# Designing an antibody Fv against a NAC domain-containing protein

The target is a NAC domain-containing protein from the plant tribe Camelineae, and the sequence may cover just one domain.

Target sequence: MSMVEEFYDEEEELVGFRFNPSEEELILDYLLPKLGFYQPKTIYLLEDKDEIYAKVPWRLKHTENGIFEPNEWFYFVKKTNRKVKGWKATGGLKDVLSKKNGKVIGKKRNRSFYVEGERSGWTMTEYSSIGNQNQLLCHLKGP

The site takes in the target's helical residues L28 and L32 to L35, and the loop that follows, including F37, Y38, Q39, P40 and I43. Beside them lie K100 to I105 and the loop around I130.

The binder is an antibody Fv with a heavy chain (HC) and a light chain (LC), each numbered sequentially rather than by an antibody scheme.

Starting design: VH: EVQLQESGTELVKPGASVKISCKASGYTSDVFYMHWVKQRPEQGLEWIGYILPYVDTTKYNEKFKVKATLTADQSSSTAYMQLNSLTSEDSAVYFCKRVEISDSLVEYWGQGTTLTVSS VL: DIELTQSPSSLSASLGGKVTITCKASQDVYKYVGWYQHKPGKGPRLLIHYTSTLAPGIPSRFRGSGSGRDYSFSISNLEGGDIATYYCLQTGYDPTFGGGTKLEIK

Backbone model:
């Protein structure tokens, strides 16, 4: 378990900790609980941001919480076929496996944002779970 | 549509163990949570824990972490709860609740298993 | 653990009437509140989830609302089949139930 699960009352005690879950943890500890009508207690609840693809990524207001790595964000996103021009898949849909038994627990897809044919440095990894195609957990990274 | 059938009423002596079953029939999916819930007339309903059989993951209410063990057999579509070191405080009705991972919220409940712990 | 204080513990009402049941959580549960109907000899039945969303097949005379710590559930046009015990459940944290409300119809 690599995600930050501790609750901190004092700023000094939390210095250096970052929200850095594995892909398995994103699916098992965040995405599946959301889908199963059960939201486990965590230090930080992930935001819904269904509009994540409605504007170029630098024009959206992003979470400011001090726990995410710089220029990284995590959002719950309802799947959409409409994205602002510039987002392109940078590979196929890939399996995410459970370390415990090797079973497929979900899928991921990487995207990059392009401006006039050039990579902008903004990337997205979209995660979905086995059994549900419409609720994503998205990991956005800026340059 | 899924239907859940729990094992029948149990009468047991203090100190013994019991294993309650919950069998799913009809359409079944591999990806679901099976929760267990304890009901006592004066104390209402208490959540015991869940198992996610697809990846063999469990979570327990701390109150029941030593008392209960949750397992599942996917080949028979049956989930189990073992209760150990029984006392009169364990006399209750126990329900299984299945929550499917799907595009919409779907949950099913068993009919309940009455456990009586009596010497 | 999150405490749900459900009120009242019992109700008596007339056919065709309306009742309201409330649940107050010890802290914000982010609208992860469901309402269940439970009759003796049967498993509980989900009526409402995520504060106000009706479960499939549940008629609109059942309603839910609320936010933060404060949640309400009502039944309109009461029928004999509504005689039951009703529970709120929060799942914004490890699940906890309200104490229940026993509904009787005169």
């Amino acid at each position: 378990m690599s995600m930050v699960e501790e609750f901190y009352d004092e700023e000094e005690e939390l210095v250096g900790f970052r929200f850095n879950p594995s892909e398995e943890e994103l699916i098992l500890d965040y995405l599946l609980p959301k889908l199963g009508f059960y939201q486990p207690k965590t230090i930080y609840l992930l935001e819904d941001k269904d509009e994540i693809y409605a504007k170029v990524p630098w024009r959206l207001k992003h979470t400011e919480n001090g726990i995410f790595e710089p220029n990284e964000w995590f959002y719950f996103v309802k799947k959409t076929n409409r994205k602002v021009k510039g987002w392109k898949a940078t590979g196929g849909l890939k399996d995410v496996l459970s370390k415990k038994n090797g079973k497929v627990i979900g899928k991921k897809r990487n995207r990059s944002f392009y401006v006039e044919g050039e990579r902008s440095g903004w990337t997205m990894t979209e995660y979905s779970s086995i059994g549900n195609q419409n609720q994503l957990l998205c990991h956005l990274k800026g340059p | 549509e899924v239907q859940l059938q729990e094992s029948g009423t149990e009468l047991v002596k203090p100190g013994a163990s019991v294993k309650i079953s919950c069998k799913a029939s009809g359409y079944t999916s591999d990806v679901f949570y099976m929760h267990w819930v304890k009901q006592r007339p004066e104390q209402g309903l208490e959540w015991i824990g869940y198992i996610l059989p697809y990846v063999d993951t469990t979570k327990y209410n701390e109150k029941f972490k030593v008392k209960a063990t949750l397992t599942a057999d996917q080949s028979s579509s049956t989930a189990y709860m073992q209760l150990n070191s029984l006392t009169s405080e364990d006399s209750a009705v126990y329900f299984c609740k299945r929550v499917e991972i799907s595009d919409s919220l779907v949950e099913y409940w068993g009919q309940g298993t009455t456990l009586t712990v009596s010497s | 653990d999150i405490e749900l204080t459900q009120s009242p513990s019992s109700l008596s009402a007339s056919l065709g009437g309306k009742v309201t049941i409330t649940c107050k959580a010890s802290q914000d549960v982010y609208k992860y509140v469901g309402w269940y109907q439970h009759k003796p000899g049967k498993g509980p039945r989900l009526l409402i989830h995520y504060t106000s969303t009706l479960a499939p097949g549940i008629p609109s005379r059942f309603r839910g609302s609320g936010s933060g710590r404060d949640y309400s559930f009502s039944i309109s046009n009461l029928e004999g089949g509504d005689i039951a015990t009703y529970y709120c459940l929060q799942t914004g944290y490890d699940p906890t139930f309200g104490g229940g409300t026993k509904l009787e119809i005169k």

Every structure and binding effect described here is a computed prediction, not a measurement. Each mutant is compared with the incumbent, the best design so far.

## 1. What do HC Y33I, HC L52F and LC P95M do together?

The mutant is predicted to bind better and becomes the incumbent, carrying all three edits forward. In CDR-H1, HC Y33 rests against target L32, whereas isoleucine meets F37 and Y38. In CDR-H2, HC L52 only grazes L32, but phenylalanine covers both L32 and Y38. In CDR-L3, LC M95 reaches target Y38, where proline has no steady contact.

The pose shifts, and HC H35 gains a hydrogen bond to the target's F37 backbone, while LC T91 loses one. Enclosing the two target rings in nonpolar side chains plausibly explains the gain, though no single edit can claim it.

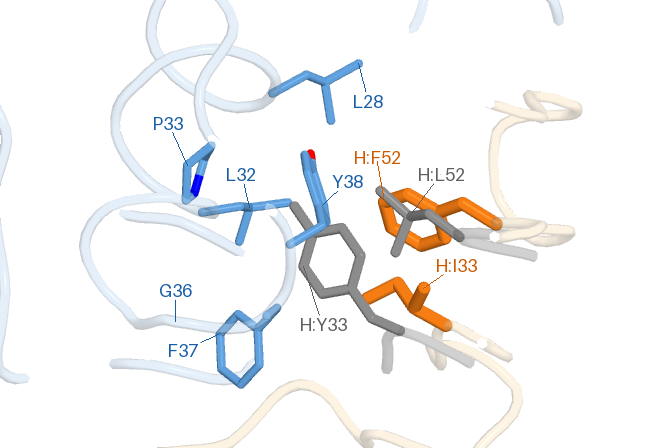
HC Y33I and L52F near target L32, F37 and Y38, with old side chains gray, new ones orange and target residues blue. These views use one predicted model apiece and draw its polar contacts as dashes; the description keeps to bonds found in a majority of the models.

## 2. How does HC V99I fare?

It is predicted to be neutral, so valine stays. Both side chains at this CDR-H3 position lie against target F37, and the extra carbon finds no new partner.

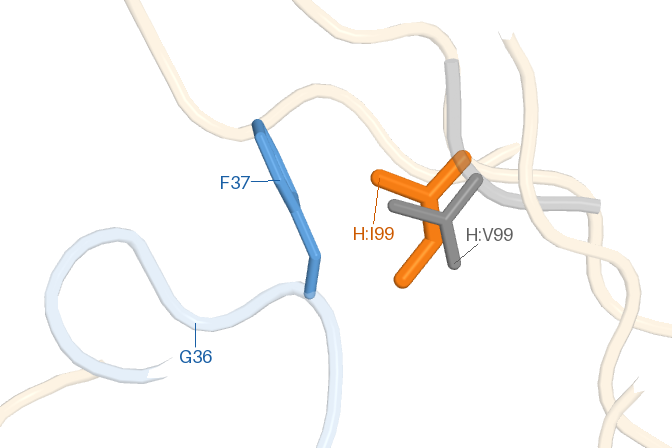
HC V99I beside target G36 and F37.

## 3. What follows from HC Y50L, LC G92F and LC M95T?

Computed binding goes down, and the edits are dropped. Leucine at HC 50, in CDR-H2, keeps tyrosine's contact with target Y38. In CDR-L3, phenylalanine presses against target P40, I43 and L45, where glycine makes only glancing contact, but threonine loses methionine's reach to Y38. Thinner cover over Y38 may outweigh the added packing.

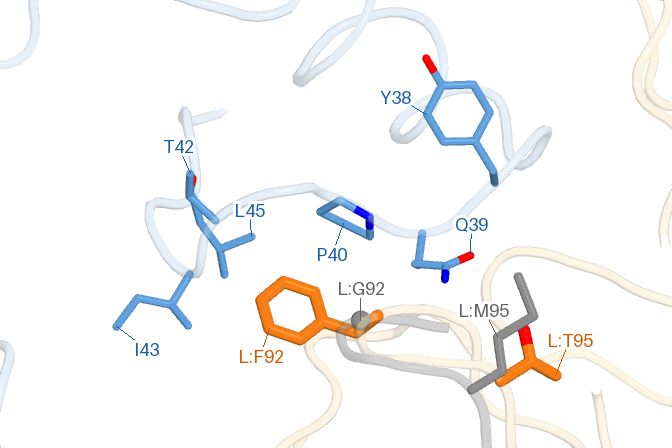
LC G92F and M95T with target Y38, Q39, P40, I43 and L45.

## 4. What about LC Y30T, Y32K and G92S?

This mutant comes out behind in the prediction. Both CDR-L1 tyrosines lean on target I43, and neither replacement does. Threonine just brushes target L45, lysine skims P33 and K34, and serine at LC 92 adds little. LC Y50 and D94 also lose their hydrogen bonds to target K34 and Q39. Polar replacements probably suit the nonpolar I43 patch poorly.

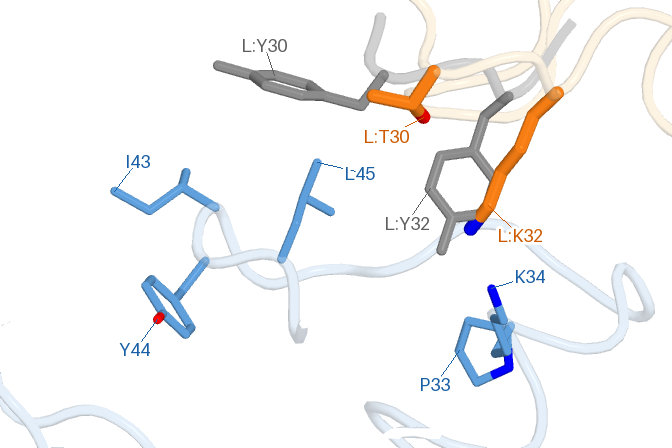
LC Y32K and Y30T near target P33, K34, I43, Y44 and L45.

## 5. Does HC I101L change anything?

Computed binding holds level, and the incumbent stays. This CDR-H3 residue keeps target F37 and exchanges L32 for I130, apparently an even trade between hydrophobic partners.

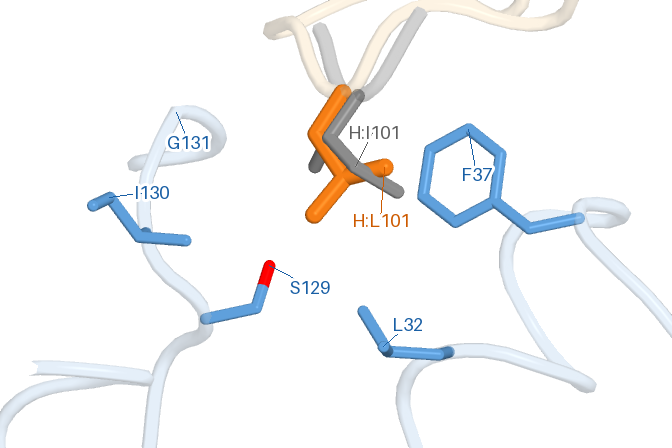
HC I101L among target L32, F37 and I130.

## 6. What happens with HC Y50L, Y54K and S104Y?

The mutant is predicted to bind far more weakly, and the model cannot place it reliably, so its contacts are unknown. In the incumbent, HC Y50 meets target Y38, and HC S104 in CDR-H3 hardly reaches F37. HC Y54, in CDR-H2, lies against target K103 and I130 and hydrogen-bonds with N101 and the V104 backbone. Putting lysine near target K103 in place of this well-connected ring is a plausible cause, but the edit is not tested alone.

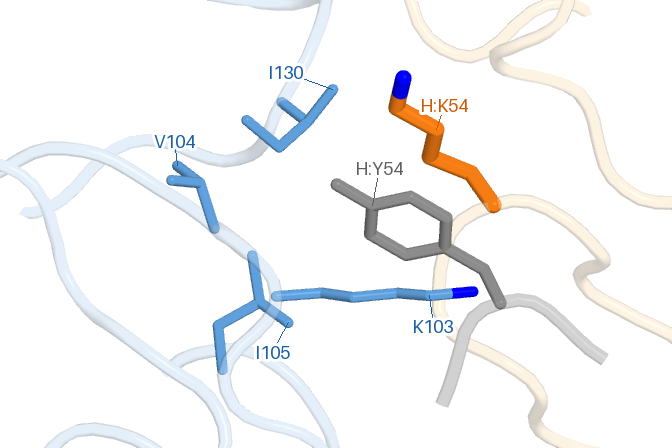
HC Y54K with target K103, V104, I105 and I130.

## 7. How does HC S104D compare?

The prediction shows no real difference, and serine is kept. It only grazes target F37, and aspartate has no lasting contact, so the added charge seems to have nothing to act on.

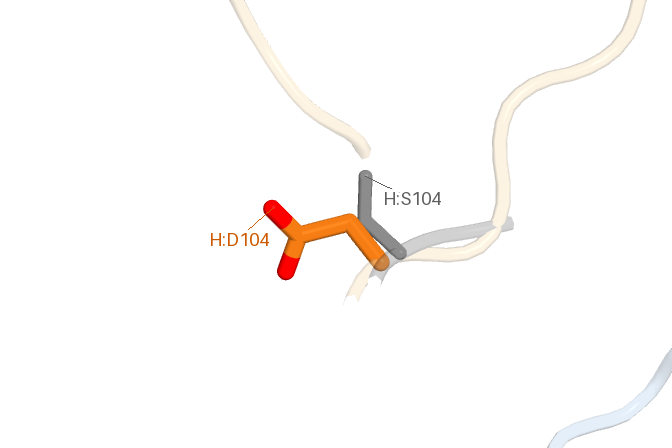
HC S104D, with no target residue close enough to draw.

## 8. What comes of HC S102M, HC D103T and LC Y30K?

The set is predicted to be neutral and is not adopted. The two CDR-H3 edits give up hydrogen bonds to target G131, N132 and Q133, while methionine picks up I130. Lysine at LC 30 keeps contact with target I43 and adds Y44, presumably through its long aliphatic stem. Gains and losses may cancel.

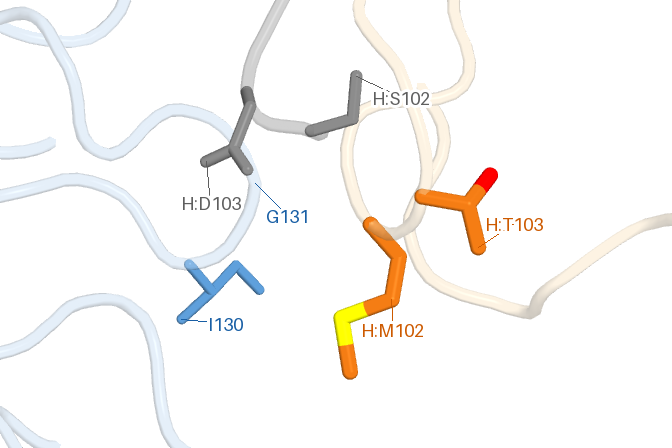
HC D103T and S102M near target I130 and G131, with the old binder laid onto the new pose.

## 9. What is the effect of HC L105P, LC Y93D and LC D94N?

The mutant is predicted to bind worse, so the incumbent stands. In CDR-H3, leucine sits against target G36 and F37, whereas proline only skims L35 and F37. In CDR-L3, aspartate loses tyrosine's contact with target I43, and LC N94 still bonds to Q39, now through its backbone. Uncovering I43 or constraining CDR-H3 with proline could each contribute.

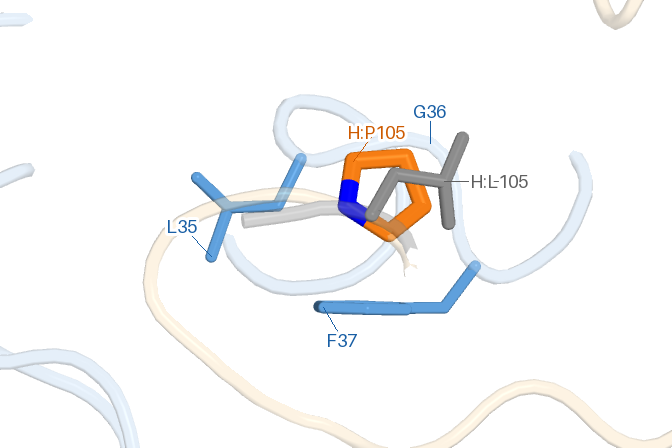
HC L105P beside target L35, G36 and F37.

## 10. How do HC H35K, HC V55E and LC G92W fare?

Computed binding drops sharply, and the pose shifts. Lysine at HC 35, in CDR-H1, keeps the bond to the target's F37 backbone but loses histidine's packing against Y38. HC V55 in CDR-H2 makes only light contacts, while glutamate forms a salt bridge with target K41 but approaches the like-charged D29. Tryptophan at LC 92 adds contact with target P40, I43 and L45.

HC I33 also loses target F37. The new contacts seem unable to offset disruption around the two target rings, and none of the edits is kept.

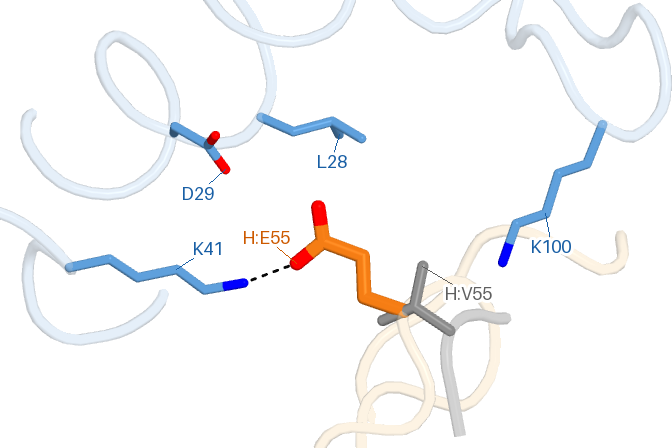
HC V55E with target L28, D29, K41 and K100, with the old binder laid onto the new pose.

## 11. What does LC Y50E do?

Predicted binding is about the same, so tyrosine remains. In CDR-L2, its hydrogen bond to target K34 becomes a salt bridge, but the glutamate also sits near target D48. Repulsion there may cancel the attraction.

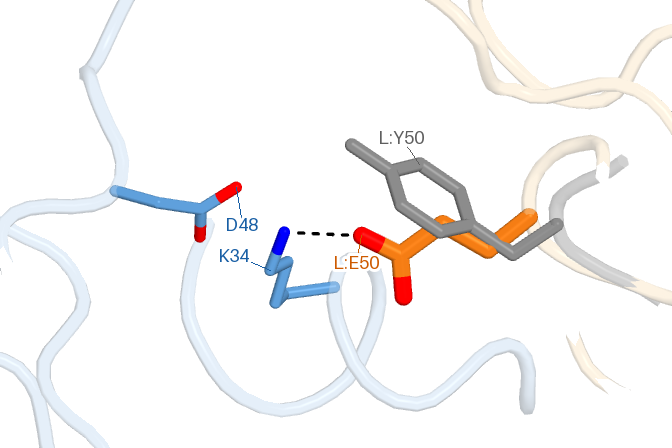
LC Y50E with target K34 and D48.

## 12. What results from HC H35R, LC Y30I and LC Y32W?

This mutant comes out far behind in the prediction. Arginine still touches target Y38 but lacks histidine's bond to the F37 backbone. Both LC replacements leave target I43: isoleucine grazes Y44, and tryptophan lies against P33 and K34. LC M95 loses Y38 too. Both mutants with a long, positive side chain at HC 35 fare badly, which suggests a poor fit, though each carries other edits.

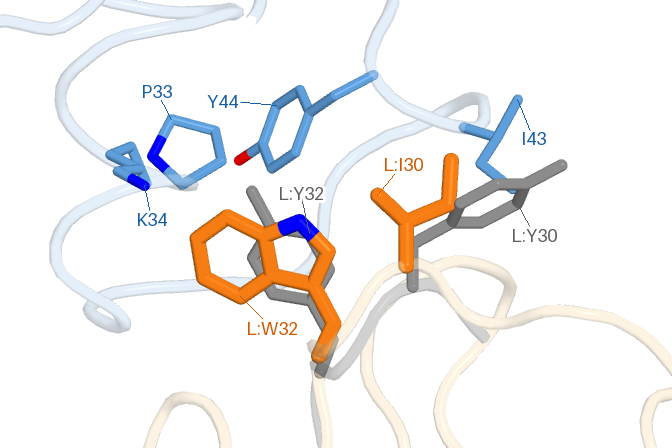
LC Y32W and Y30I near target P33, K34, I43 and Y44.

## 13. What about HC V55I, S102G and D103E?

Together they are predicted to be neutral and are set aside. Isoleucine makes firmer contact than valine with target L28, and glycine keeps the backbone bond to N132. Glutamate retains aspartate's bonds to target G131 and Q133 and adds N132 and N134. The richer contacts do not explain the flat result.

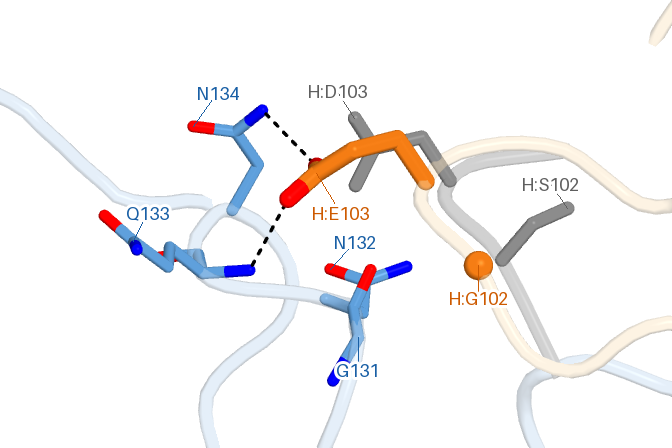
HC D103E and S102G along target G131, N132, Q133 and N134.

## 14. How do HC F52L, LC G92A and LC D94Q compare?

The mutant is predicted to bind much worse and is discarded. Restoring leucine at HC 52 keeps target Y38 but loses L32. Alanine, like glycine, only brushes target P40 and I43, and glutamine loses aspartate's hydrogen bond to Q39. HC V31 and Y54 both lose target I130. The ring bridging L32 and Y38, the Q39 bond, or both may matter.

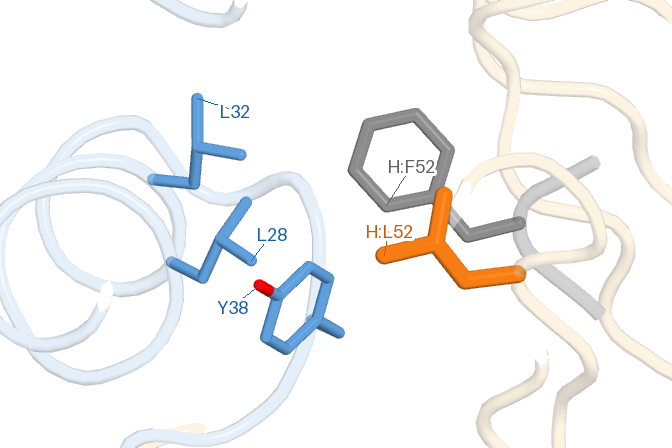
HC F52L with target L28, L32 and Y38.

## 15. What happens with HC L105G?

Computed binding goes up, and this mutant becomes the incumbent. Glycine gives up leucine's packing against target G36 and F37, keeping only a faint touch on F37. However, the framework residue LC H49 now meets target L35 and hydrogen-bonds to its backbone, and HC V55 settles against L28. CDR-H3 loses its contact with target L32 and bonds to G131 and N132.

Removing the side chain may let the target's helix end sit closer to the LC. The earlier proline also shed this packing, but it is far less flexible and came with two other edits.

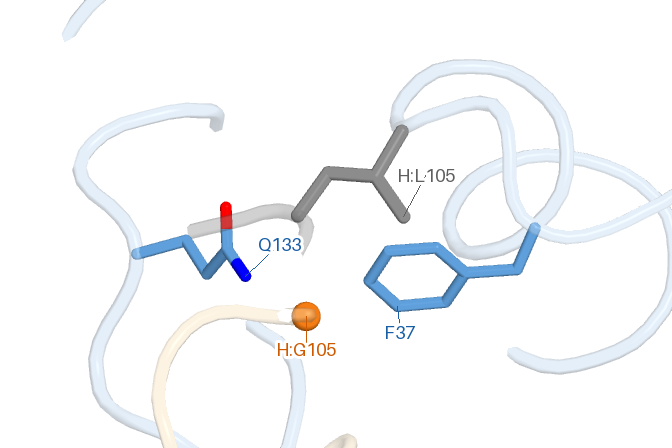
HC L105G with target F37 and Q133, with the old binder laid onto the new pose.

## 16. Does LC Y32F make a difference?

It is predicted to be neutral against the new incumbent, which stays. Tyrosine contacts target P40 and I43, and phenylalanine keeps I43, so the hydroxyl appears dispensable.

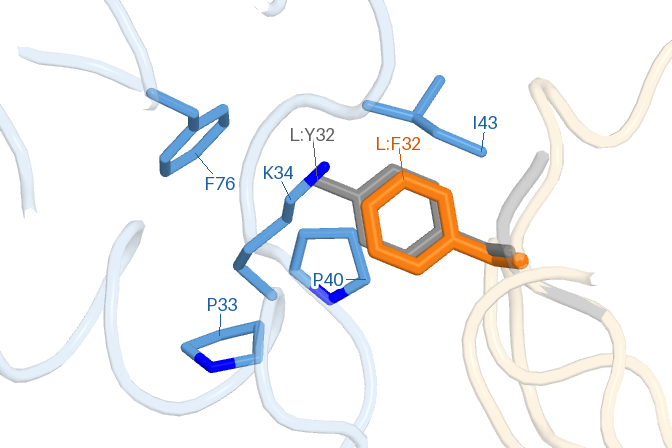
LC Y32F near target K34, P40 and I43.

## 17. What does LC G92A do alone?

Computed binding is essentially unchanged, so glycine stays. Either residue only skims target Q39, P40 and I43. This suggests that the large predicted loss in mutant 14 owes more to its other edits, although the incumbent has since changed.

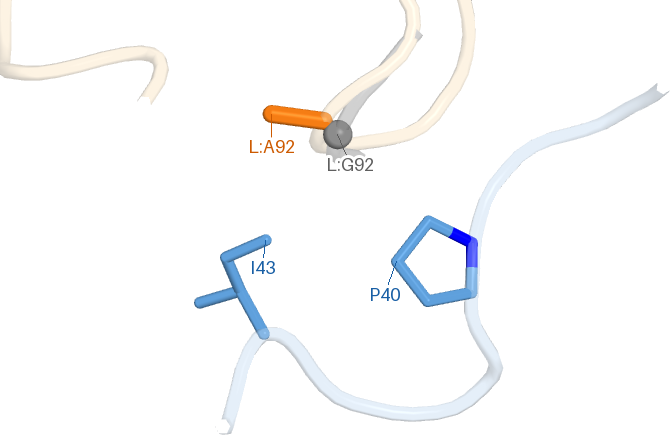
LC G92A beside target P40 and I43.

## What the target wants from a binder

The best design is mutant 15, carrying HC Y33I, L52F and L105G with LC P95M. It is predicted to bind far better than the starting design, with a confidently modelled interface.

Final design: VH: EVQLQESGTELVKPGASVKISCKASGYTSDVFIMHWVKQRPEQGLEWIGYIFPYVDTTKYNEKFKVKATLTADQSSSTAYMQLNSLTSEDSAVYFCKRVEISDSGVEYWGQGTTLTVSS VL: DIELTQSPSSLSASLGGKVTITCKASQDVYKYVGWYQHKPGKGPRLLIHYTSTLAPGIPSRFRGSGSGRDYSFSISNLEGGDIATYYCLQTGYDMTFGGGTKLEIK

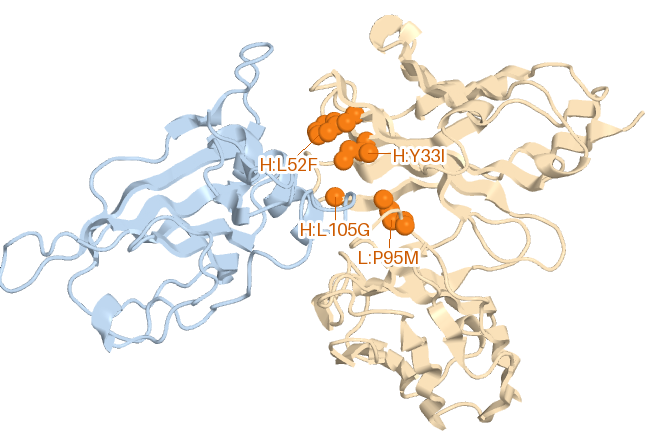
The final complex, with the target pale blue, the binder pale orange and side chains that differ from the start as orange spheres.

The predictions favor a nonpolar enclosure for target F37 and Y38: aliphatic side chains at HC 33, 99 and 101, aromatic rings at HC 50 and 52, and methionine at LC 95. Histidine at HC 35 supplies both packing and a bond to the target backbone. On the flanks, they favor keeping HC Y54 against target K103, V104 and I130, rings at LC 30, 32 and 93 around target I43, and LC D94 bonded to target Q39. At HC 105 they favor glycine, which appears to make room for LC H49 at target L35.

The predictions disfavor mutants with lysine or arginine at HC 35, lysine at HC 54, leucine at HC 50 or 52, or lost cover over target I43. These warnings all come from combined edits, so individual blame is uncertain. Bulky rings at LC 92, extra hydrogen bonds from HC 103 and salt bridges with a like charge nearby bring no predicted gain in the mutants tried.